The target is an HTH domain protein from Bacillota.

Target sequence: MEKHRRNIGEVSGIEQQIELNDTQKKIIKLLLEDNQLSAIKLADRIGIASRNIESNIKKLKELGILIRHGSPKNGYWEVTLTY

Starting nanobody binder, numbered sequentially along the chain: DVQLVESGGGLVQPGGSLRLSCAASGFDSVFPAMGWFRQAPGKEREFIGAIDWGSGSTFYAISEKGRFTISRDNSKNTLYLQMNSLRPEDTAVYYCAKILGTTGGPKVVIGYWGQGTLVTVSS

Folding the sequences together gives this model.
Amino acid sequence: MEKHRRNIGEVSGIEQQIELNDTQKKIIKLLLEDNQLSAIKLADRIGIASRNIESNIKKLKELGILIRHGSPKNGYWEVTLTY
Amino acid sequence: DVQLVESGGGLVQPGGSLRLSCAASGFDSVFPAMGWFRQAPGKEREFIGAIDWGSGSTFYAISEKGRFTISRDNSKNTLYLQMNSLRPEDTAVYYCAKILGTTGGPKVVIGYWGQGTLVTVSS
């Protein structure tokens, strides 16, 4: 009988928990609003140096949260977060 | 910014029930999901389940199905975890979290953690 039981919202395979810092959360929020923002514009809006934005973008890419489409100059960001 | 405060933990006998609360402030509408995790002594923190704040849709880890129910009260900005049929192995610190989403398959991305509330199930 157990094989006929239903588990609403069953989520298998969630094994990792990733916590983002404040800068990373702000980057994601801004890119969800405008996915073509440059590192310079992100830095200006968040109020930190561009190199810190670039470092955090690199980490978000390594985590699989951001994907760059197109060229560095003429592309856009995909935010891969789903729910 | 966002602050999460868990409450309702305590000592309970096996077979008992307990309801945990998580009061949220500084709501961030961009990231509308919240969930519960727990960490037993000597173990890694594990996912219990989550709720989409807007829709109320819930998702649960396989191991916790049938005994735990997640709900929320929009008017109080409060997340709940109803735990029934408690067992000694449910002893853990229970955390609520603001969930940003999932990515790359099985990775859950957390924006904010609460401080935790201890649940002890004494045999």

All structures and binding outcomes here come from computed models of the complex, not from measurements.

## Round 1

What do the binder mutations Asp28Thr, Pro32Lys, Pro106Ala and Val108Lys do? Asp28 touches target Lys29, Pro32 has no steady partner, and Pro106 meets Gly13 and Ile14. Val108 contacts target Ile14 and Gln17 and pairs backbones with Gln16 and Ile18 through hydrogen bonds.

Prediction: The variant comes out behind the starting design, which remains the baseline. No reliable binding pose emerges; lysine may suit the hydrophobic target Ile14 poorly.

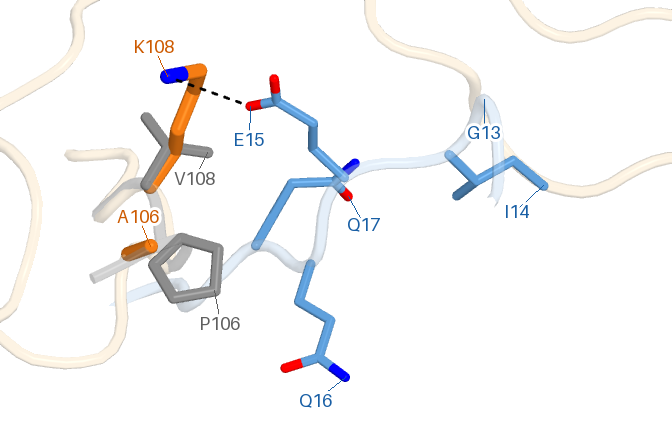
Val108Lys and Pro106Ala near target Ile14 and Gln17, with old side chains gray, new ones orange and target residues blue. Only one of the repeated predictions is pictured each time, with dashes for its possible hydrogen bonds; the description keeps to bonds found in a majority of the models.

## Round 2

How do Gly101Ile and Ile110Val fare? Gly101 grazes target Leu81 and Thr82, while Ile110 pairs backbones with target Ile18 and Leu20.

Prediction: Modelled binding is weaker. The binder cannot be placed with confidence, so contacts offer no explanation.

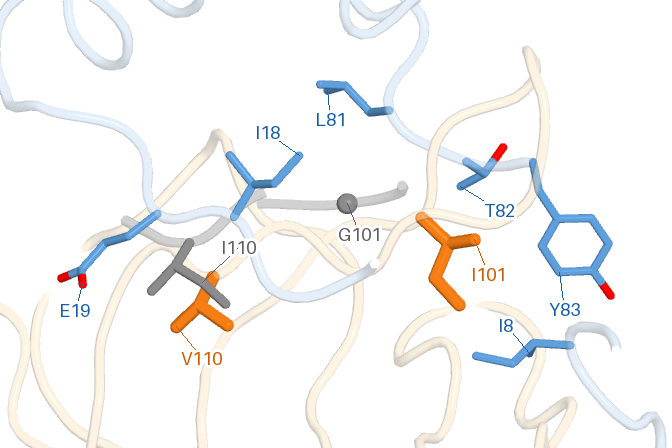
Ile110Val and Gly101Ile with target Ile18, Glu19, Leu81 and Thr82.

## Round 3

Binder Pro106 rests on target Gly13 and Ile14, and Lys107 on target Gln16 and Ile18. What follows from Pro106Thr and Lys107Trp?

Prediction: Computed affinity falls, and the pose is uncertain. A bulky tryptophan may be hard to accommodate here.

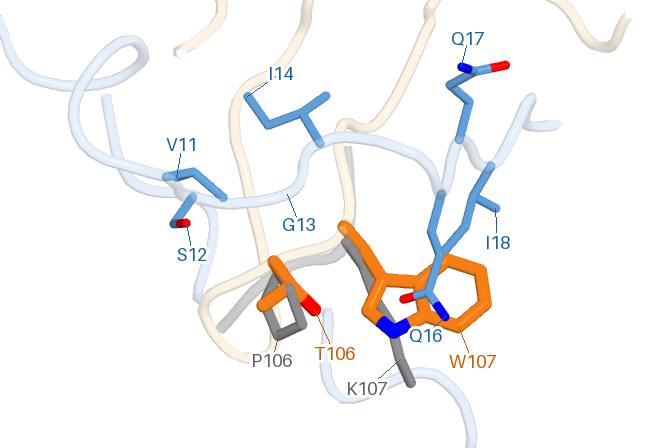
Lys107Trp and Pro106Thr beside target Gly13, Ile14, Gln16 and Ile18.

## Round 4

What happens with Ile99Val and Lys107Arg? Ile99 lacks a steady contact, and Lys107 lies against target Gln16 and Ile18.

Prediction: Predicted binding is stronger, and this becomes the baseline. In a shifted pose, Val99 grazes target Tyr83, while Arg107 contacts target Gln16 and Leu63 and hydrogen-bonds to the Leu63 backbone. Binder Phe31 leaves target Ile28 and gains Leu20 and Lys25. Arginine's reach may help, though neither mutation is tested alone.

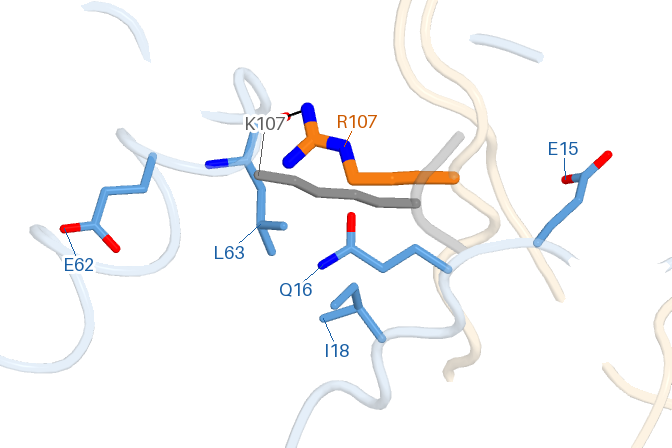
Lys107Arg among target Gln16, Ile18 and Leu63.

## Round 5

Binder Ala33 touches target Tyr83, and Ile110 now lies against target Gln17 and Glu19 besides making its backbone bonds. How do Ala33Leu and Ile110Val compare?

Prediction: The pair comes out behind in the prediction. The pose moves, with Leu33 still on target Tyr83. Val110 keeps the backbone bonds but loses the packing, suggesting that valine is too short.

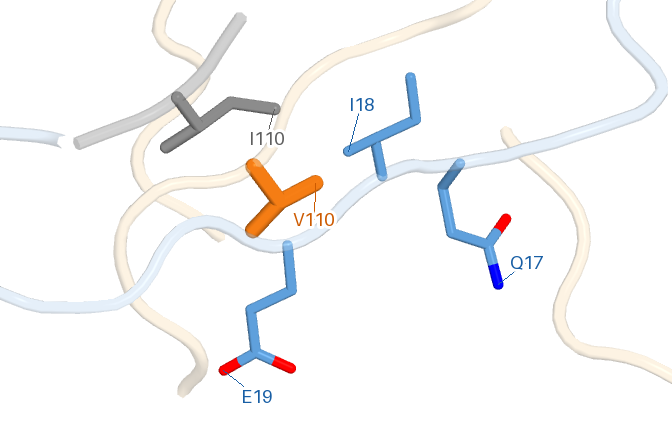
Ile110Val beside target Gln17, Ile18 and Glu19.

## Round 6

What is the effect of Phe27Leu and Ser29Thr? Phe27 has no consistent target partner, and Ser29 only brushes target Lys29, Leu32 and Leu81.

Prediction: Predicted affinity falls. Neither new residue holds a contact, and the binder shifts, taking Val30 off target Ile28 and Phe31 off target Leu20 and Lys25. The effect may be indirect, through the shape of the binder's CDR1 loop.

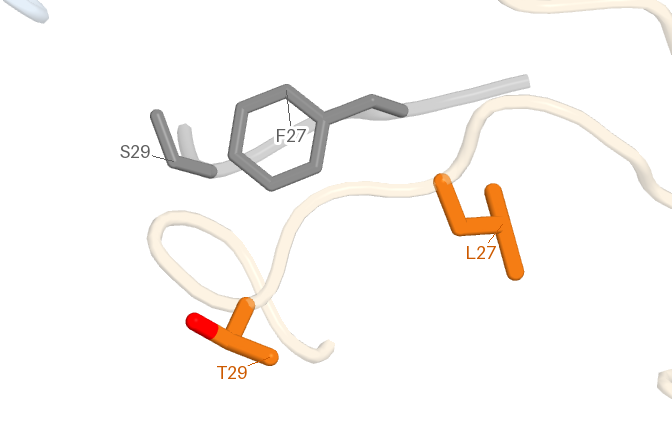
Ser29Thr and Phe27Leu, with the old binder overlaid on the new pose and no target residue near enough to draw.

## Round 7

How does the binder respond to Val30Tyr, Val109Leu, Ile110Trp and Gly111Tyr? Val30 touches target Ile28, Val109 touches target Leu20, Ile110 runs along target Gln17 to Leu20, and the Gly111 backbone bonds to target Lys25.

Prediction: Modelled binding is far weaker, with no dependable pose. All four side chains grow, so crowding is a plausible cause.

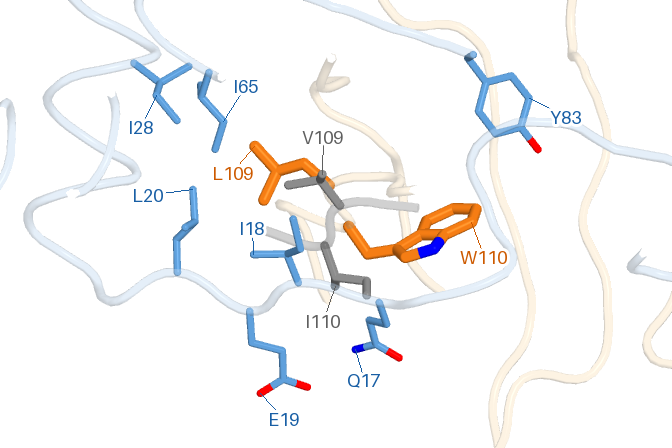
Ile110Trp and Val109Leu with target Gln17 to Leu20, Ile28 and Ile65.

## Round 8

Binder Val30 sits against target Ile28, while Ser57 has no lasting contact. What do Val30Ile and Ser57Arg bring?

Prediction: Predicted affinity rises, and both mutations join the baseline. Ile30 reaches target Lys25, Ile28 and Lys29 on a helix, plus Leu81. Arg57 forms a salt bridge with target Glu10, although Arg107 loses its hydrogen bond to target Leu63. Fuller hydrophobic packing and the new charge pair could both contribute.

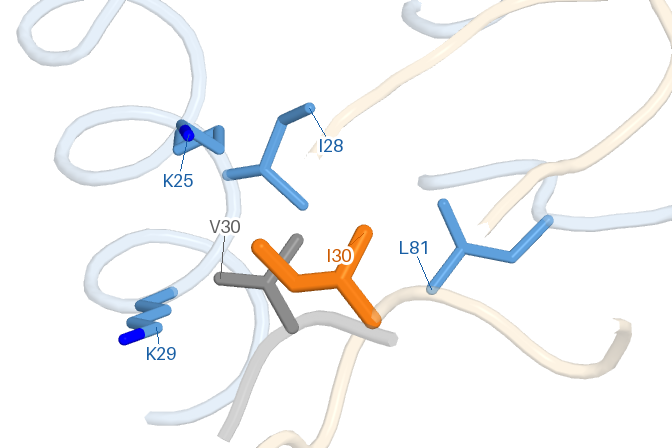
Val30Ile among target Lys25, Ile28, Lys29 and Leu81.

## Round 9

Where do Phe31Asn and Ile110Val leave the design? Phe31 leans on target Leu20 and Lys25, and the Ile110 side chain on target Gln17 and Glu19.

Prediction: It comes out far behind in the prediction. Asn31 instead makes a backbone hydrogen bond to target Tyr83, Val110 retains only backbone bonds, and the altered pose strips Ile30 of most of its partners. Losing hydrophobic surface at both sites probably loosens the fit.

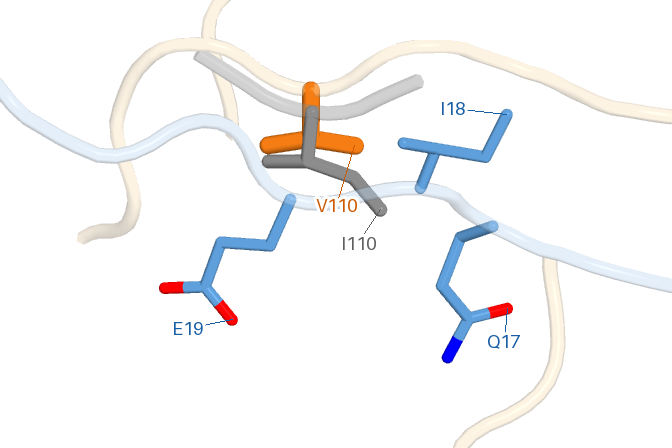
Ile110Val alongside target Gln17 to Glu19.

## Round 10

Binder Ala33 and Phe59 both touch target Tyr83, and Phe59 also meets target Glu10. What comes of Ala33Val and Phe59Ile?

Prediction: Computed affinity falls sharply. Val33 stays on target Tyr83, but Ile59 moves to target Gly9 and Val11, and Ile30 loses much of its packing as the pose changes. Tyr83 may prefer an aromatic neighbor at binder position 59, a small one at 33, or both.

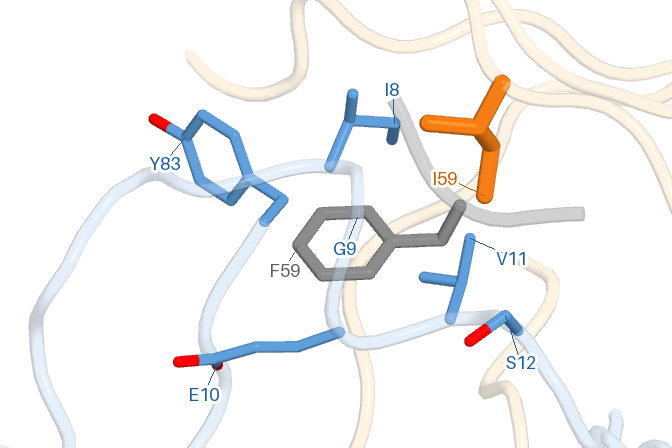
Phe59Ile near target Gly9, Glu10, Val11 and Tyr83.

## Round 11

What do Pro32Lys, Ala33Gly, Thr103Arg and Pro106Tyr do together? Pro32 grazes target Leu81, Ala33 touches target Tyr83, and Thr103 brushes target Leu63, Gly64 and Thr80. Pro106 rests on target Glu15 and pairs backbones with Glu15 and Gln16.

Prediction: This set comes out ahead in the prediction and becomes the baseline. Lys32 lies against target Leu81 and Thr82, and Tyr106 against target Gln16 with the backbone bonds intact. Gly33 scarcely reaches target Tyr83, and Arg103 has no steady partner. The packing at 32 and 106 may explain the gain, but neither change is isolated.

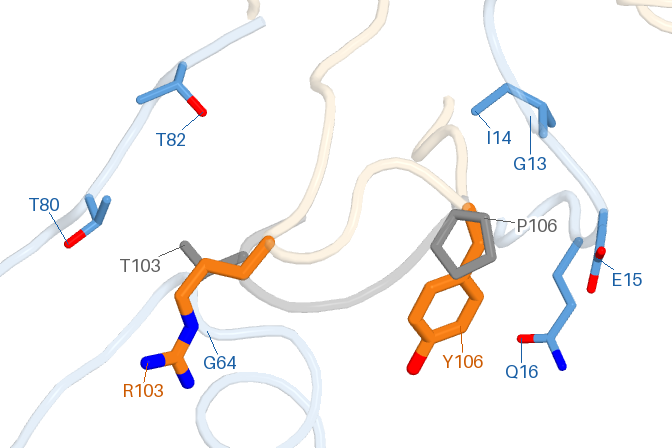
Pro106Tyr and Thr103Arg with target Glu15, Gln16, Gly64 and Thr80.

## Round 12

Binder Phe31 contacts target Leu20 and Lys25, whereas Arg103 holds no regular contact. How do Phe31Leu and Arg103Glu perform?

Prediction: Predicted binding is much weaker, and no trustworthy pose results. Together with round 9, this hints that the ring at 31 matters, though the charge reversal at 103 could also hurt.

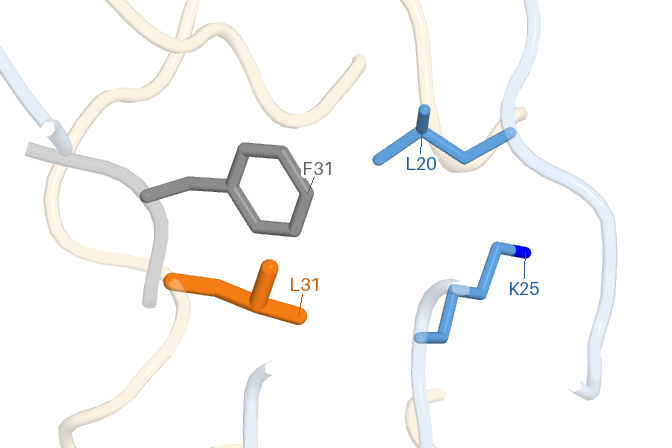
Phe31Leu beside target Leu20 and Lys25.

## Round 13

What if Arg103Thr and Tyr106Pro restore two starting residues? Arg103 lacks a steady partner, while Tyr106 lies on target Gln16 and pairs backbones with Glu15 and Gln16.

Prediction: Modelled affinity falls. Thr103 gains hydrogen bonds to the target Tyr83 backbone, but Pro106 keeps only its backbone pairing, and Lys32 leaves target Leu81 and Thr82. At least one of Arg103 and Tyr106 therefore seems useful, perhaps by supporting that packing.

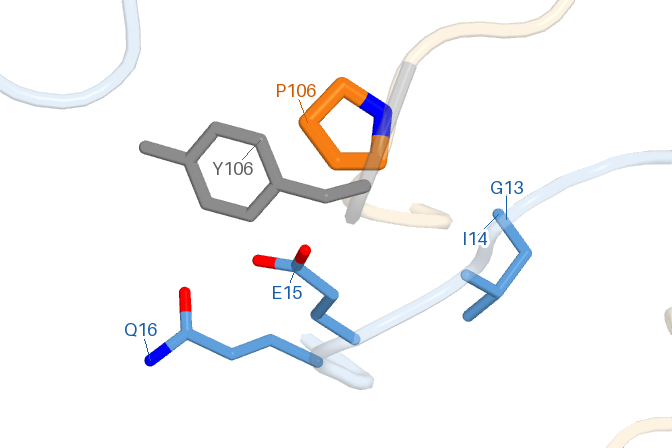
Tyr106Pro next to target Gly13 to Gln16.

## Round 14

How do Ile30Val and Tyr106Pro work out? Ile30 spans target Lys25, Ile28, Lys29 and Leu81, and Tyr106 rests against target Gln16.

Prediction: The variant lands far behind in the prediction. In a changed pose, Val30 touches target Lys29 and Leu32, and Pro106 touches target Glu15 while keeping its backbone pairing. Round 13 shares Tyr106Pro and loses less, which points toward the shorter side chain at 30, although position 103 also differs.

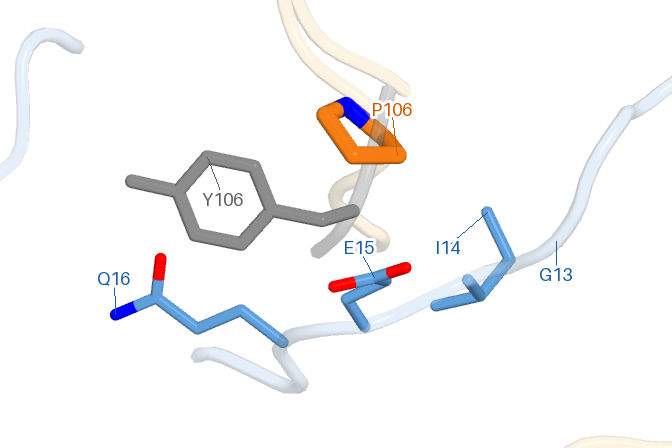
Tyr106Pro with target Ile14, Glu15 and Gln16.

## Round 15

Binder Gly101 pairs backbones with target Thr82, and Ile110 lies along target Gln17 to Leu20. What results from Gly101Tyr and Ile110Asn?

Prediction: Predicted affinity drops steeply. The binder repositions, and Tyr101 exchanges the backbone pairing for contact with target Tyr83. Asn110 still hydrogen-bonds to target Ile18 and Leu20 but loses the packing on Gln17 and Glu19. A small polar group seems a poor substitute for isoleucine, and bulk at 101 may add strain.

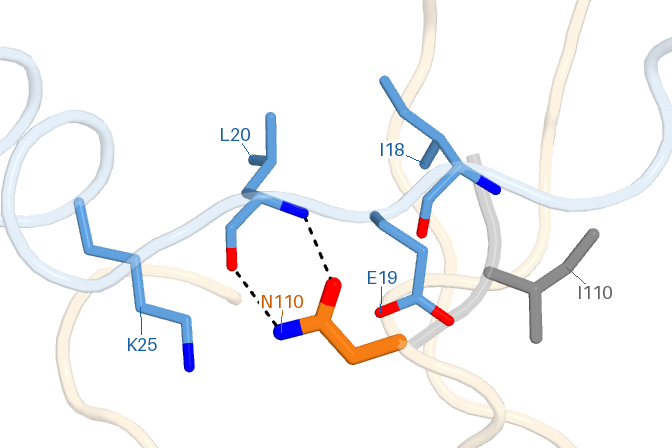
Ile110Asn near target Ile18, Glu19, Leu20 and Lys25, with the old binder overlaid on the new pose.

## Round 16

What about Ser29Lys, Tyr106Gly, Arg107His and Gly111Tyr? Ser29 brushes target Leu32 and Leu81, Tyr106 and Arg107 share target Gln16, and Arg107 also reaches target Leu63. The Gly111 backbone bonds to target Lys25.

Prediction: Computed binding is far weaker. Lys29 grazes target Leu32, Gly106 keeps only backbone bonds, and His107 engages target Gln16 and Ile18. In the shifted pose, Tyr111 contacts target Lys25 and Ile28 while Ile30 loses both, suggesting competition for the same patch of helix.

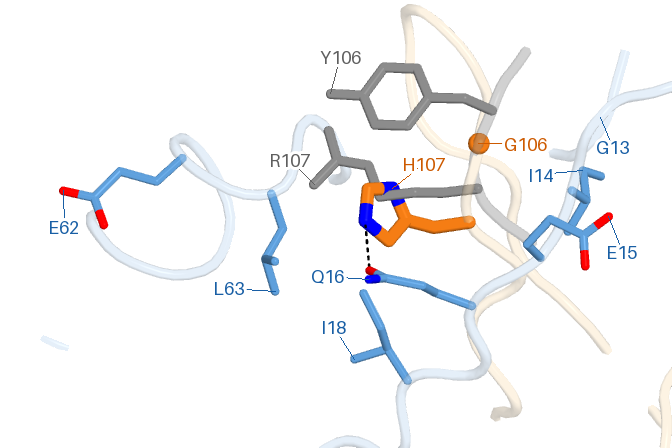
Arg107His and Tyr106Gly with target Glu15, Gln16, Ile18 and Leu63.

## Round 17

How do Ala50Leu, Thr58Leu, Arg107Val and Gly111Leu fare? Ala50 touches target Tyr83, and Arg107 target Gln16 and Leu63. The Thr58 and Gly111 backbones bond to target Glu10 and Lys25, respectively.

Prediction: There is a large fall in predicted affinity. Leu50 and Leu58 preserve the old contacts, while Val107 trades target Leu63 for Ile18. Leu111 settles on target Leu20 and Lys25 as Phe31 loses the former and Ile30 the latter. Again, a side chain at 111 may displace CDR1.

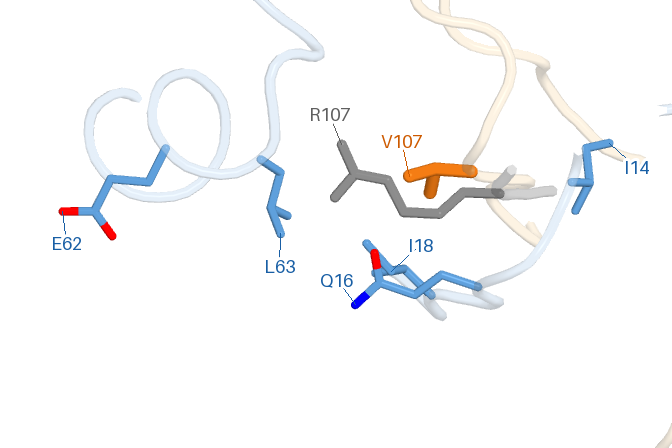
Arg107Val among target Gln16, Ile18 and Leu63.

## Round 18

What follows from Thr58Arg, Gly101Met, Tyr106Thr and Val108Thr? Thr58 and Gly101 pair backbones with target Glu10 and Thr82, respectively. Besides their own backbone bonds, Tyr106 touches target Gln16, and Val108 target Ile14 and Gln17.

Prediction: The design comes out far behind in the prediction. Arg58 leaves target Glu10 for Asn7 and Ile8, and Met101 meets target Ile14 and Tyr83. Thr106 and Thr108 make only backbone bonds. Threonine resembles valine in shape, but its hydroxyl may suit target Ile14 poorly, one of several possible causes.

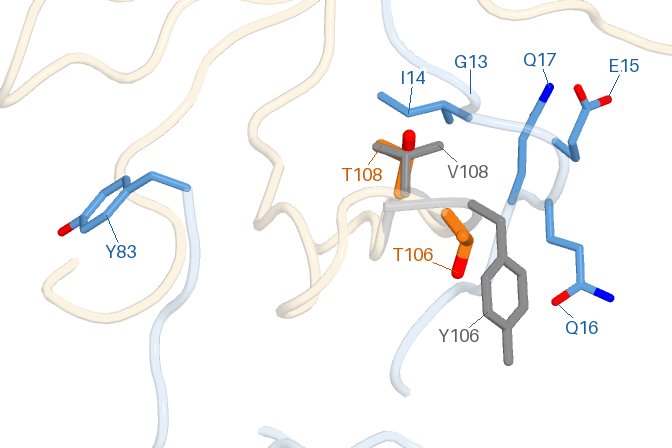
Val108Thr and Tyr106Thr beside target Gly13 to Gln17 and Tyr83.

## Round 19

Binder Arg57 forms a salt bridge with target Glu10, and Arg103 has no stable partner. What do Arg57Thr and Arg103Leu change?

Prediction: Modelled binding is much weaker. Thr57 makes no steady contact, Leu103 only brushes target Thr80, and a shift pulls Ile30 off target Lys25 and Ile28. The lost salt bridge is a likely contributor, though its effect is not isolated.

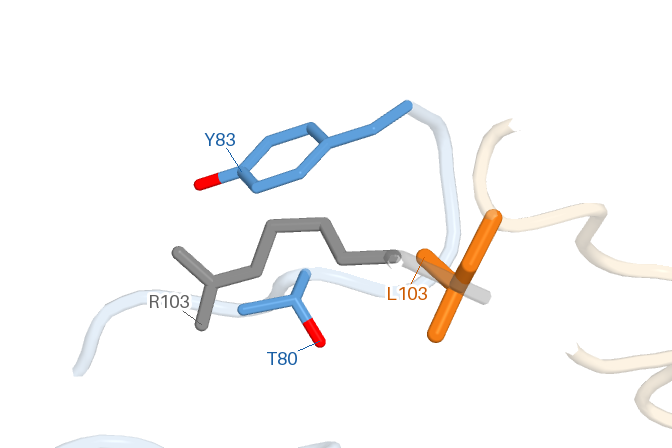
Arg103Leu near target Thr80 and Tyr83, with the old binder overlaid on the new pose.

## What the predictions favor

The best design is the round 11 baseline, with predicted binding far stronger than at the start. It carries Val30Ile, Pro32Lys, Ala33Gly, Ser57Arg, Ile99Val, Thr103Arg, Pro106Tyr and Lys107Arg.

Final sequence: DVQLVESGGGLVQPGGSLRLSCAASGFDSIFKGMGWFRQAPGKEREFIGAIDWGSGRTFYAISEKGRFTISRDNSKNTLYLQMNSLRPEDTAVYYCAKVLGTRGGYRVVIGYWGQGTLVTVSS

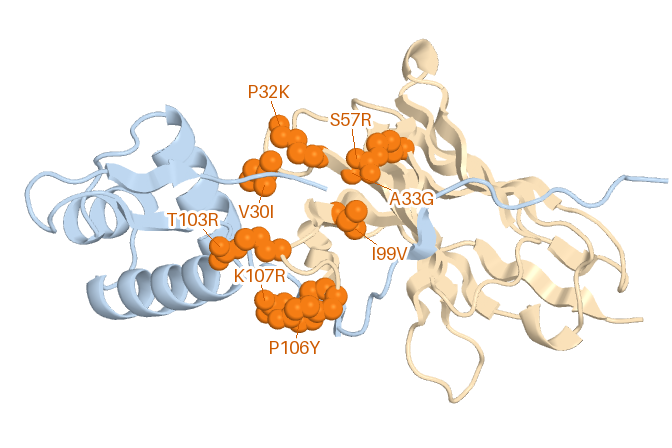
The whole final complex, with the target pale blue, the binder pale orange and side chains that differ from the start as orange spheres.

The predictions favor a binder whose CDR3 loop, at positions 106 to 110, pairs backbones with target Glu15 to Leu20. Side-chain packing appears to matter too, from aromatic Tyr106, long Arg107, and branched, hydrophobic Val108 and Ile110. In CDR1, they favor hydrophobic Ile30 and aromatic Phe31 around target Lys25, with Lys32 against target Leu81 and Thr82.

Target Glu10 appears to want a positive partner such as binder Arg57, with aromatic Phe59 between it and target Tyr83. The unmutated binder framework adds contacts: Tyr60 and Ile62 bond to the target backbone around Ser12, and Phe37, Arg45 and Trp113 gather around target Gln17 and Glu19.

The predictions disfavor bulk at binder positions 33, 101 and 111, replacing Ile110, polar residues at 108, and removing the rings at 31 or 59. Because every round changes several residues, these preferences remain inferences.